# A nanobody against barrier-to-autointegration factor, change by change

The starting design is a nanobody modelled against a largely helical, hydrophobic face of barrier-to-autointegration factor.

Target sequence: MTTSQKHQDFVAEPIGDKSLGTLVGIGDVLGRKLEDKGFDKAYVVLGQFLVLKDLFREWLKDTCGANAKQSRDCYGCLKEWCDAFL

Starting design: EVQLVESGGRLVRTGGSLRLSCAASGYTDDYYVDGWFRQAPGKEREVVAAIPSGGGPPWYADSVKGRFTISRDNAKNTVYLQMNSLKPEDTAVYYCARVVLRLRGGYVTRAVKYWGQGTQVTVSS

Modelled complex:
Amino acid sequence: MTTSQKHQDFVAEPIGDKSLGTLVGIGDVLGRKLEDKGFDKAYVVLGQFLVLKDLFREWLKDTCGANAKQSRDCYGCLKEWCDAFL
Amino acid sequence: EVQLVESGGRLVRTGGSLRLSCAASGYTDDYYVDGWFRQAPGKEREVVAAIPSGGGPPWYADSVKGRFTISRDNAKNTVYLQMNSLKPEDTAVYYCARVVLRLRGGYVTRAVKYWGQGTQVTVSS
Repeated sequence: MTTSQKHQDFVAEPIGDKSLGTLVGIGDVLGRKLEDKGFDKAYVVLGQFLVLKDLFREWLKDTCGANAKQSRDCYGCLKEWCDAFL
Repeated sequence: EVQLVESGGRLVRTGGSLRLSCAASGYTDDYYVDGWFRQAPGKEREVVAAIPSGGGPPWYADSVKGRFTISRDNAKNTVYLQMNSLKPEDTAVYYCARVVLRLRGGYVTRAVKYWGQGTQVTVSS
């Protein structure tokens, strides 16, 4: 299977007041680390994705310690969302 | 509308320092992220540093970490790139960019990326 239910749910809806926990690959631990640094909403993380593109995964690793799977999943849901809504 | 104008690029020697400025005109209540990018001849444009408009810290590409510092002066609506310990491989046209996320009813409805015209930095041996 190439996508999860969480991924499918995320890409089906507009981003606005969504919490970090809606991002694929971002659970409570990574979410708290992001919040501690001031990245507290999905749209804030979307902003980083849009400016960094291919380097977004490096940013996620540097900022909250995401592993390869977590950063790939988060990149994937944001990219698909952008393709559908932007 | 946002317009971005870079300045400060010039010829410098290896090991030298240079400060680039990116003056933004226009105001928005929307969330945004600023970035500095560079493009060397024959290469694709790459991001070197980014700074969110919110409270988050700046980020740097590995190739410039420890040598470059991005900052923002909100009163002047200006983004800076301080470049220290310059190397010949830093030679490029440097661009600033601002990604603005337009929110309506609390939802992101549009994202717009604005680019400056670029400023040439040349680092000689």

Numbering runs sequentially along each chain and follows no antibody scheme. The binder's Val33, Phe37 and Val99 surround target Val51, and its CDR1 loop also meets target Tyr43 and Val44. CDR2 reaches from target Lys37 across to Asp62, while CDR3 extends to the target's loop around Ile15.

All structures and binding outcomes here are computed, and none is confirmed by measurement. Each round tests one change against the best design so far, and only improvements carry forward.

## Round 1: tyrosine in place of Val99

Problem: Is this variant expected to keep, gain or lose binding?

Solution: Likely to keep it. Both side chains rest on target Leu50 and Val51, so the ring finds no new partner. Elsewhere, binder Val47 leaves target Leu55, and binder Trp59 loses its hydrogen bond to target Asp62, at no evident cost. Val99 stays.

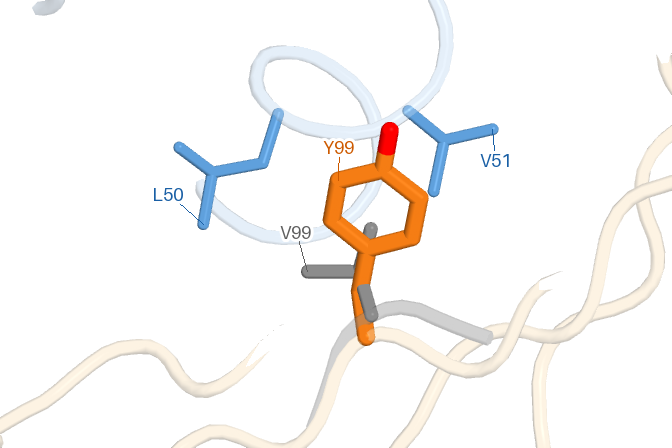
Tyrosine (orange) in place of Val99 (gray), with target Leu50 and Val51 (blue). Only one of the repeated predictions is pictured each time, with dashes for its possible hydrogen bonds; the description keeps to bonds found in a majority of the models.

## Round 2: lysine in place of Arg110

Problem: Consider lysine here. Does it raise, lower or preserve binding?

Solution: Preserves it, by prediction. Both residues are positively charged and only graze target Leu86. Arg110 stays.

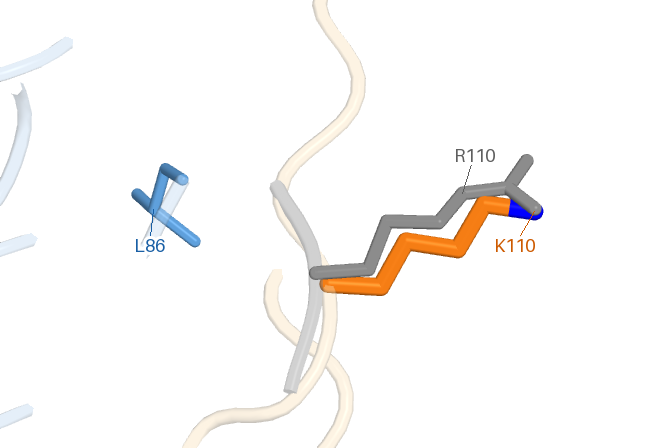
Lysine in place of Arg110, with target Leu86.

## Round 3: isoleucine in place of Trp59

Problem: Any binding penalty from this CDR2 change?

Solution: Yes, a large predicted penalty. The binder's tryptophan covers target Leu52, Leu55 and Trp59 and hydrogen-bonds to target Asp62. Isoleucine loses Leu55 and that bond, although binder Tyr31 gains a hydrogen bond to target Gln48. The branched side chain is probably too small for this broad patch. Tryptophan stays.

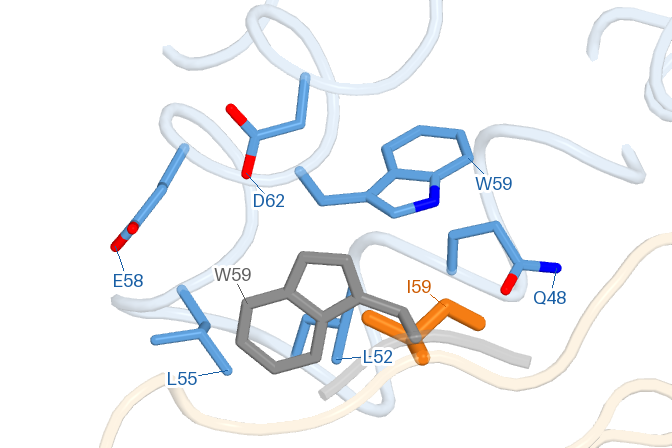
Isoleucine in place of binder Trp59, with target Leu52, Leu55, Trp59 and Asp62.

## Round 4: phenylalanine in place of Ala111

Problem: Should this variant keep, gain or lose binding?

Solution: It is expected to keep it. Phenylalanine retains target Leu86 and also reaches Leu50, but the extra hydrophobic contact brings no clear benefit. Ala111 stays.

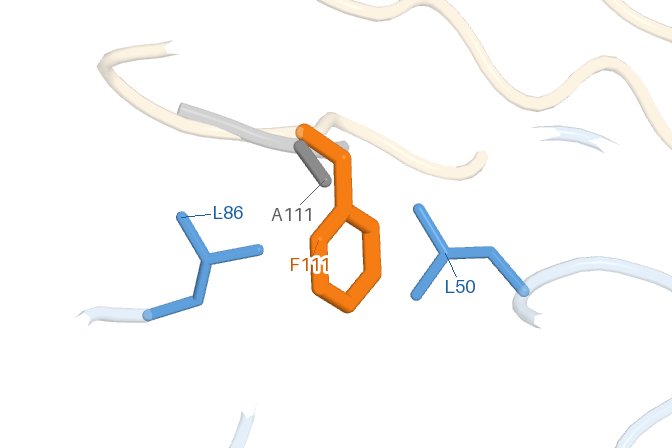
Phenylalanine in place of Ala111, with target Leu50 and Leu86.

## Round 5: phenylalanine in place of Trp59

Problem: Does this CDR2 change raise, lower or preserve binding?

Solution: Preserves it, in the model. Phenylalanine covers target Leu52, Leu55 and Trp59 and adds Glu58, while binder Ala50 meets target Val51. The hydrogen bond disappears, as with isoleucine, suggesting that aromatic coverage matters more than that bond. Tryptophan stays.

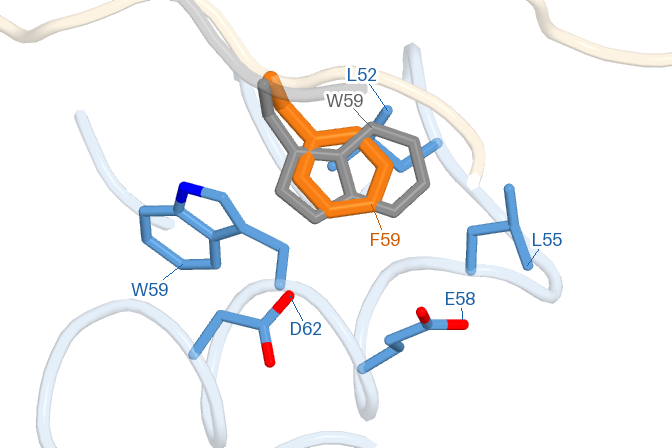
Phenylalanine in place of binder Trp59, with target Leu52, Leu55, Glu58 and Trp59.

## Round 6: isoleucine in place of Leu101

Problem: Any binding penalty from moving the side chain's branch?

Solution: None predicted, and no bonus either. Isoleucine gives up target Tyr43 but holds Leu46, which may be enough for a side chain of this size. Leu101 stays.

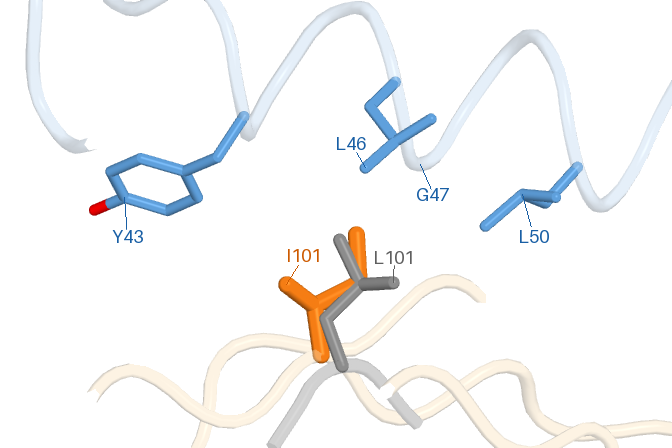
Isoleucine in place of Leu101, with target Tyr43 and Leu46.

## Round 7: glutamate in place of Tyr107

Problem: Is the glutamate variant expected to keep, gain or lose binding?

Solution: Likely to keep it. Contact with target Pro14 survives while that with Ile15 goes, so the ring appears dispensable. Tyr107 stays.

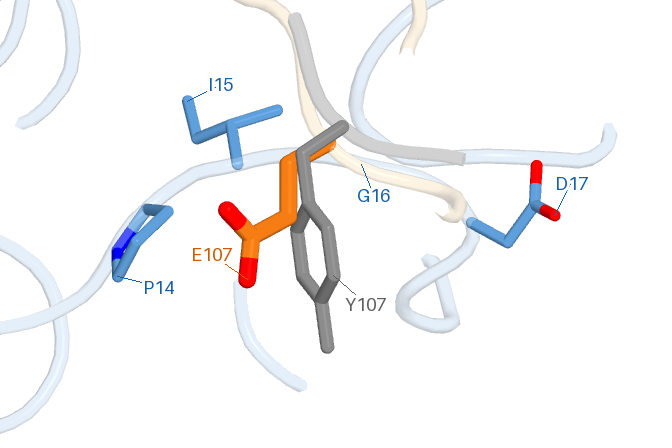
Glutamate in place of Tyr107, with target Pro14 and Ile15.

## Round 8: threonine in place of Gly55

Problem: Consider adding this side chain. Does it raise, lower or preserve binding?

Solution: Preserves it, as computed. Glycine only brushes target Lys37, whereas threonine hydrogen-bonds to the backbone of target Gly38. That bond may simply replace one with water. Gly55 stays.

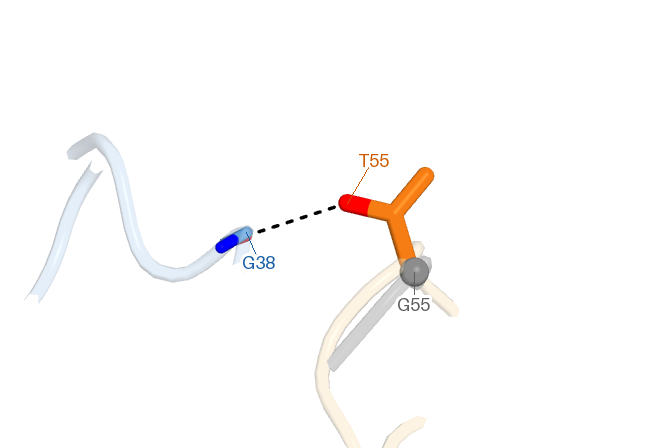
Threonine in place of Gly55, with target Gly38.

## Round 9: glutamate in place of Tyr31

Problem: Any binding penalty from this CDR1 change?

Solution: Yes, a predicted penalty. Tyrosine lies against target Tyr43 and Val44, but glutamate touches only Tyr43. A charged group probably suits this hydrophobic surface less well than a ring does. Tyr31 stays.

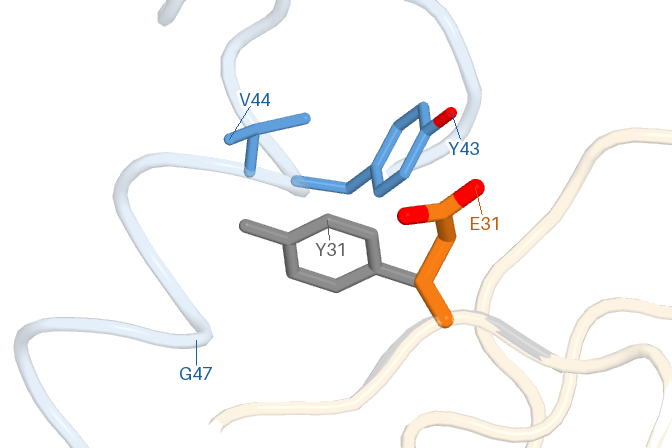
Glutamate in place of Tyr31, with target Tyr43 and Val44.

## Round 10: alanine in place of Pro57

Problem: Should the alanine variant keep, gain or lose binding?

Solution: It is expected to gain binding. Proline touches target Lys37 and Phe39. Alanine gives up Phe39 but adds a backbone-to-backbone hydrogen bond with Lys37. Proline has no amide hydrogen to donate, which plausibly explains the difference. Ala57 carries forward.

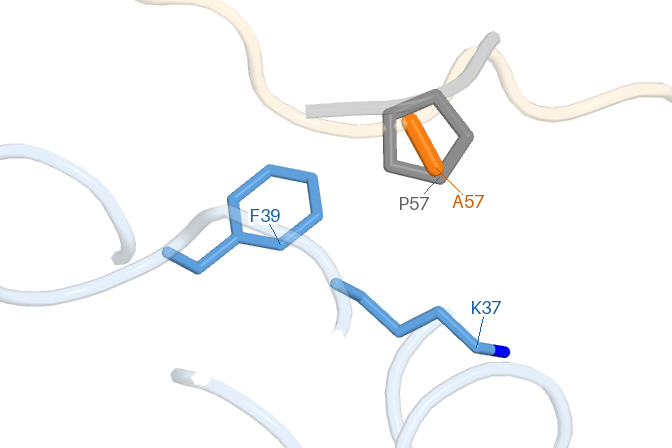
Alanine in place of Pro57, with target Lys37 and Phe39.

## Round 11: phenylalanine in place of Leu101

Problem: Does a ring here raise, lower or preserve binding?

Solution: Lowers it, by prediction. The ring keeps target Leu46 and trades Tyr43 for Gly47 and Leu50. Binder Tyr107 loses target Ile15, and binder Val108 loses both target Leu46 and its backbone bond to Ile15. Unlike isoleucine, phenylalanine seems bulky enough to displace CDR3. Leu101 stays.

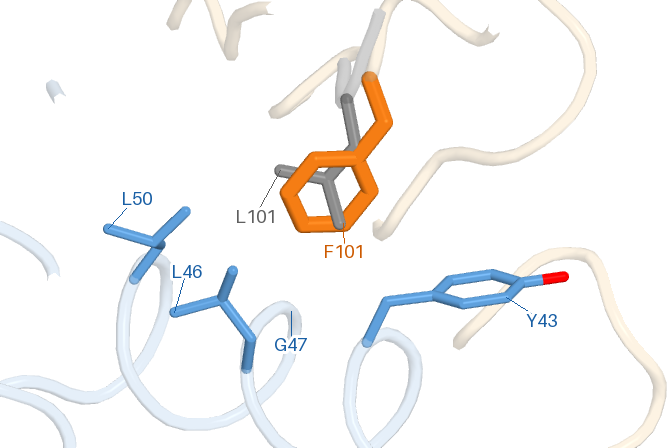
Phenylalanine in place of Leu101, with target Tyr43, Leu46, Gly47 and Leu50.

## Round 12: leucine in place of Ala57

Problem: Any binding penalty from the larger side chain?

Solution: None in the model, and no bonus either. Leucine makes the same contact and backbone bond with target Lys37, supporting the idea that the backbone is what counts here. Ala57 stays.

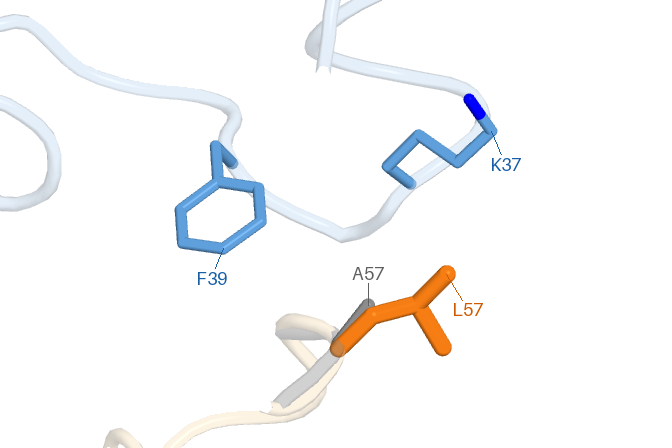
Leucine in place of Ala57, with target Lys37 and Phe39.

## Round 13: isoleucine in place of Tyr107

Problem: Is this variant expected to keep, gain or lose binding?

Solution: Likely to keep it. Like glutamate, isoleucine holds target Pro14 and releases Ile15. Neighbouring binder Gly106 gains a backbone hydrogen bond with target Asp17, with no net advantage. Tyr107 stays.

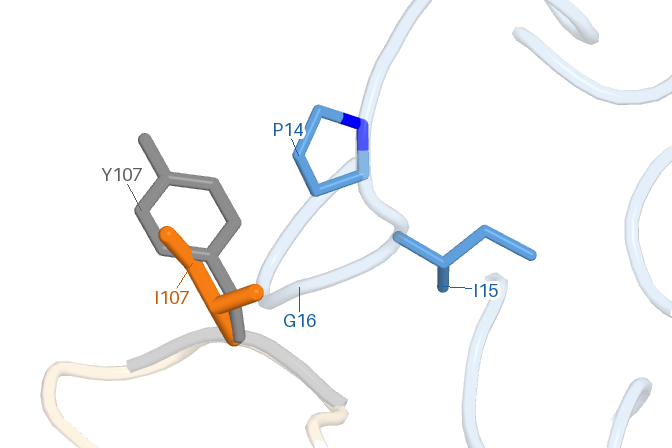
Isoleucine in place of Tyr107, with target Pro14, Ile15 and Gly16.

## Round 14: asparagine in place of Thr109

Problem: Consider this polar swap. Does it raise, lower or preserve binding?

Solution: Raises it, as computed. Both residues merely skim target Phe85 and Leu86, so the contacts do not explain the gain. Asn109 carries forward.

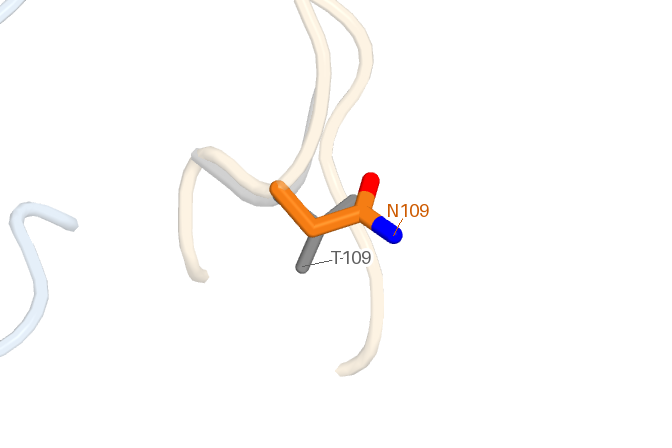
Asparagine in place of Thr109.

## Round 15: proline in place of Ala57

Problem: Any binding penalty from restoring proline, now alongside Asn109?

Solution: Yes, a large predicted penalty. Proline regains target Phe39 but forfeits the backbone bond to Lys37, again pointing to that bond's value. The contacts do not show why this loss exceeds the earlier gain. Ala57 stays.

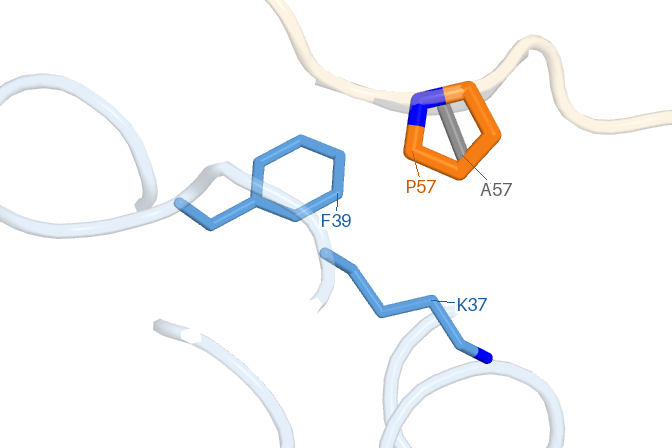
Proline in place of Ala57, with target Lys37 and Phe39.

## Round 16: methionine in place of Val108

Problem: Should the methionine variant keep, gain or lose binding?

Solution: It is expected to keep it. Valine touches target Ile15, Leu46 and Trp81 and bonds to the Ile15 backbone, whereas methionine finds no lasting partner. Binder Tyr107 also leaves target Ile15 and Gly16. Repacking may compensate: binder Leu101 trades target Tyr43 for Leu50, and binder Leu103 settles on target Ile15 and Tyr43. Val108 stays.

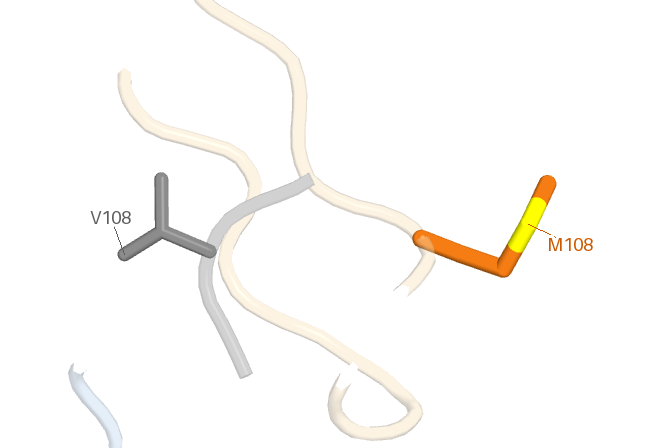
Methionine in place of Val108, with the old binder laid onto the new pose.

## Round 17: phenylalanine in place of Leu103

Problem: Does a ring here raise, lower or preserve binding?

Solution: Raises it, by prediction. In the best design so far, Leu103 makes no consistent target contact. Phenylalanine rests against target Tyr43, plausibly through favorable packing between rings, and binder Trp59 also gains packing against target Asp62. Phe103 carries forward.

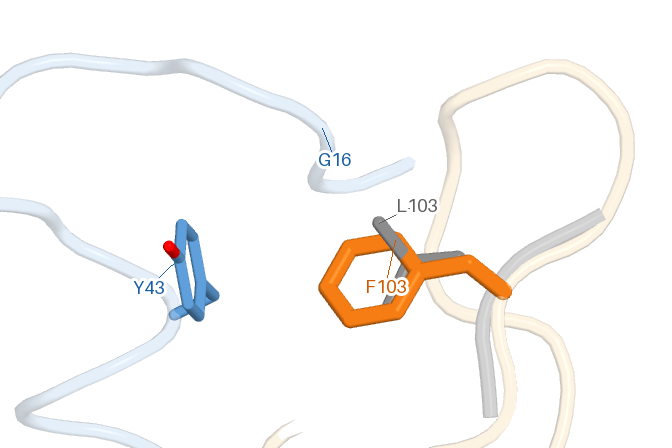
Phenylalanine in place of Leu103, with target Gly16 and Tyr43.

## What this target wants from a binder

The best design overall combines Ala57, Phe103 and Asn109. It is predicted to bind far better than the start, and its interface is modelled with confidence.

Final design: EVQLVESGGRLVRTGGSLRLSCAASGYTDDYYVDGWFRQAPGKEREVVAAIPSGGGAPWYADSVKGRFTISRDNAKNTVYLQMNSLKPEDTAVYYCARVVLRFRGGYVNRAVKYWGQGTQVTVSS

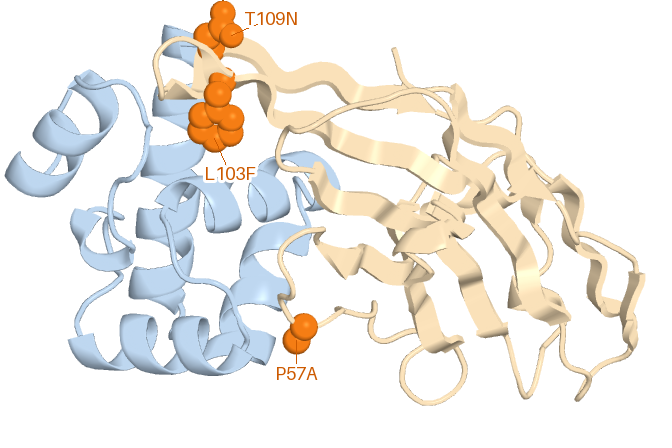
The final complex, with the target pale blue, the binder pale orange and the changed side chains as orange spheres.

The predictions favor aromatic side chains at three binder positions: 59 over target Leu52, Leu55 and Trp59; 31 against target Tyr43 and Val44; and 103 beside target Tyr43. They also favor a backbone at binder position 57 that can hydrogen-bond to target Lys37, as alanine and leucine allow. Leucine or isoleucine suits binder position 101 against target Leu46, and asparagine is preferred to threonine at 109 for reasons that remain unclear.

The binder's hydrophobic Val33, Phe37 and Val99 still surround target Val51, though only position 99 is varied here. It tolerates the change tried, as do binder positions 55, 107, 108, 110 and 111, and an added contact alone does not ensure a predicted gain. The predictions argue against giving the binder proline at 57, isoleucine at 59, glutamate at 31 or phenylalanine at 101.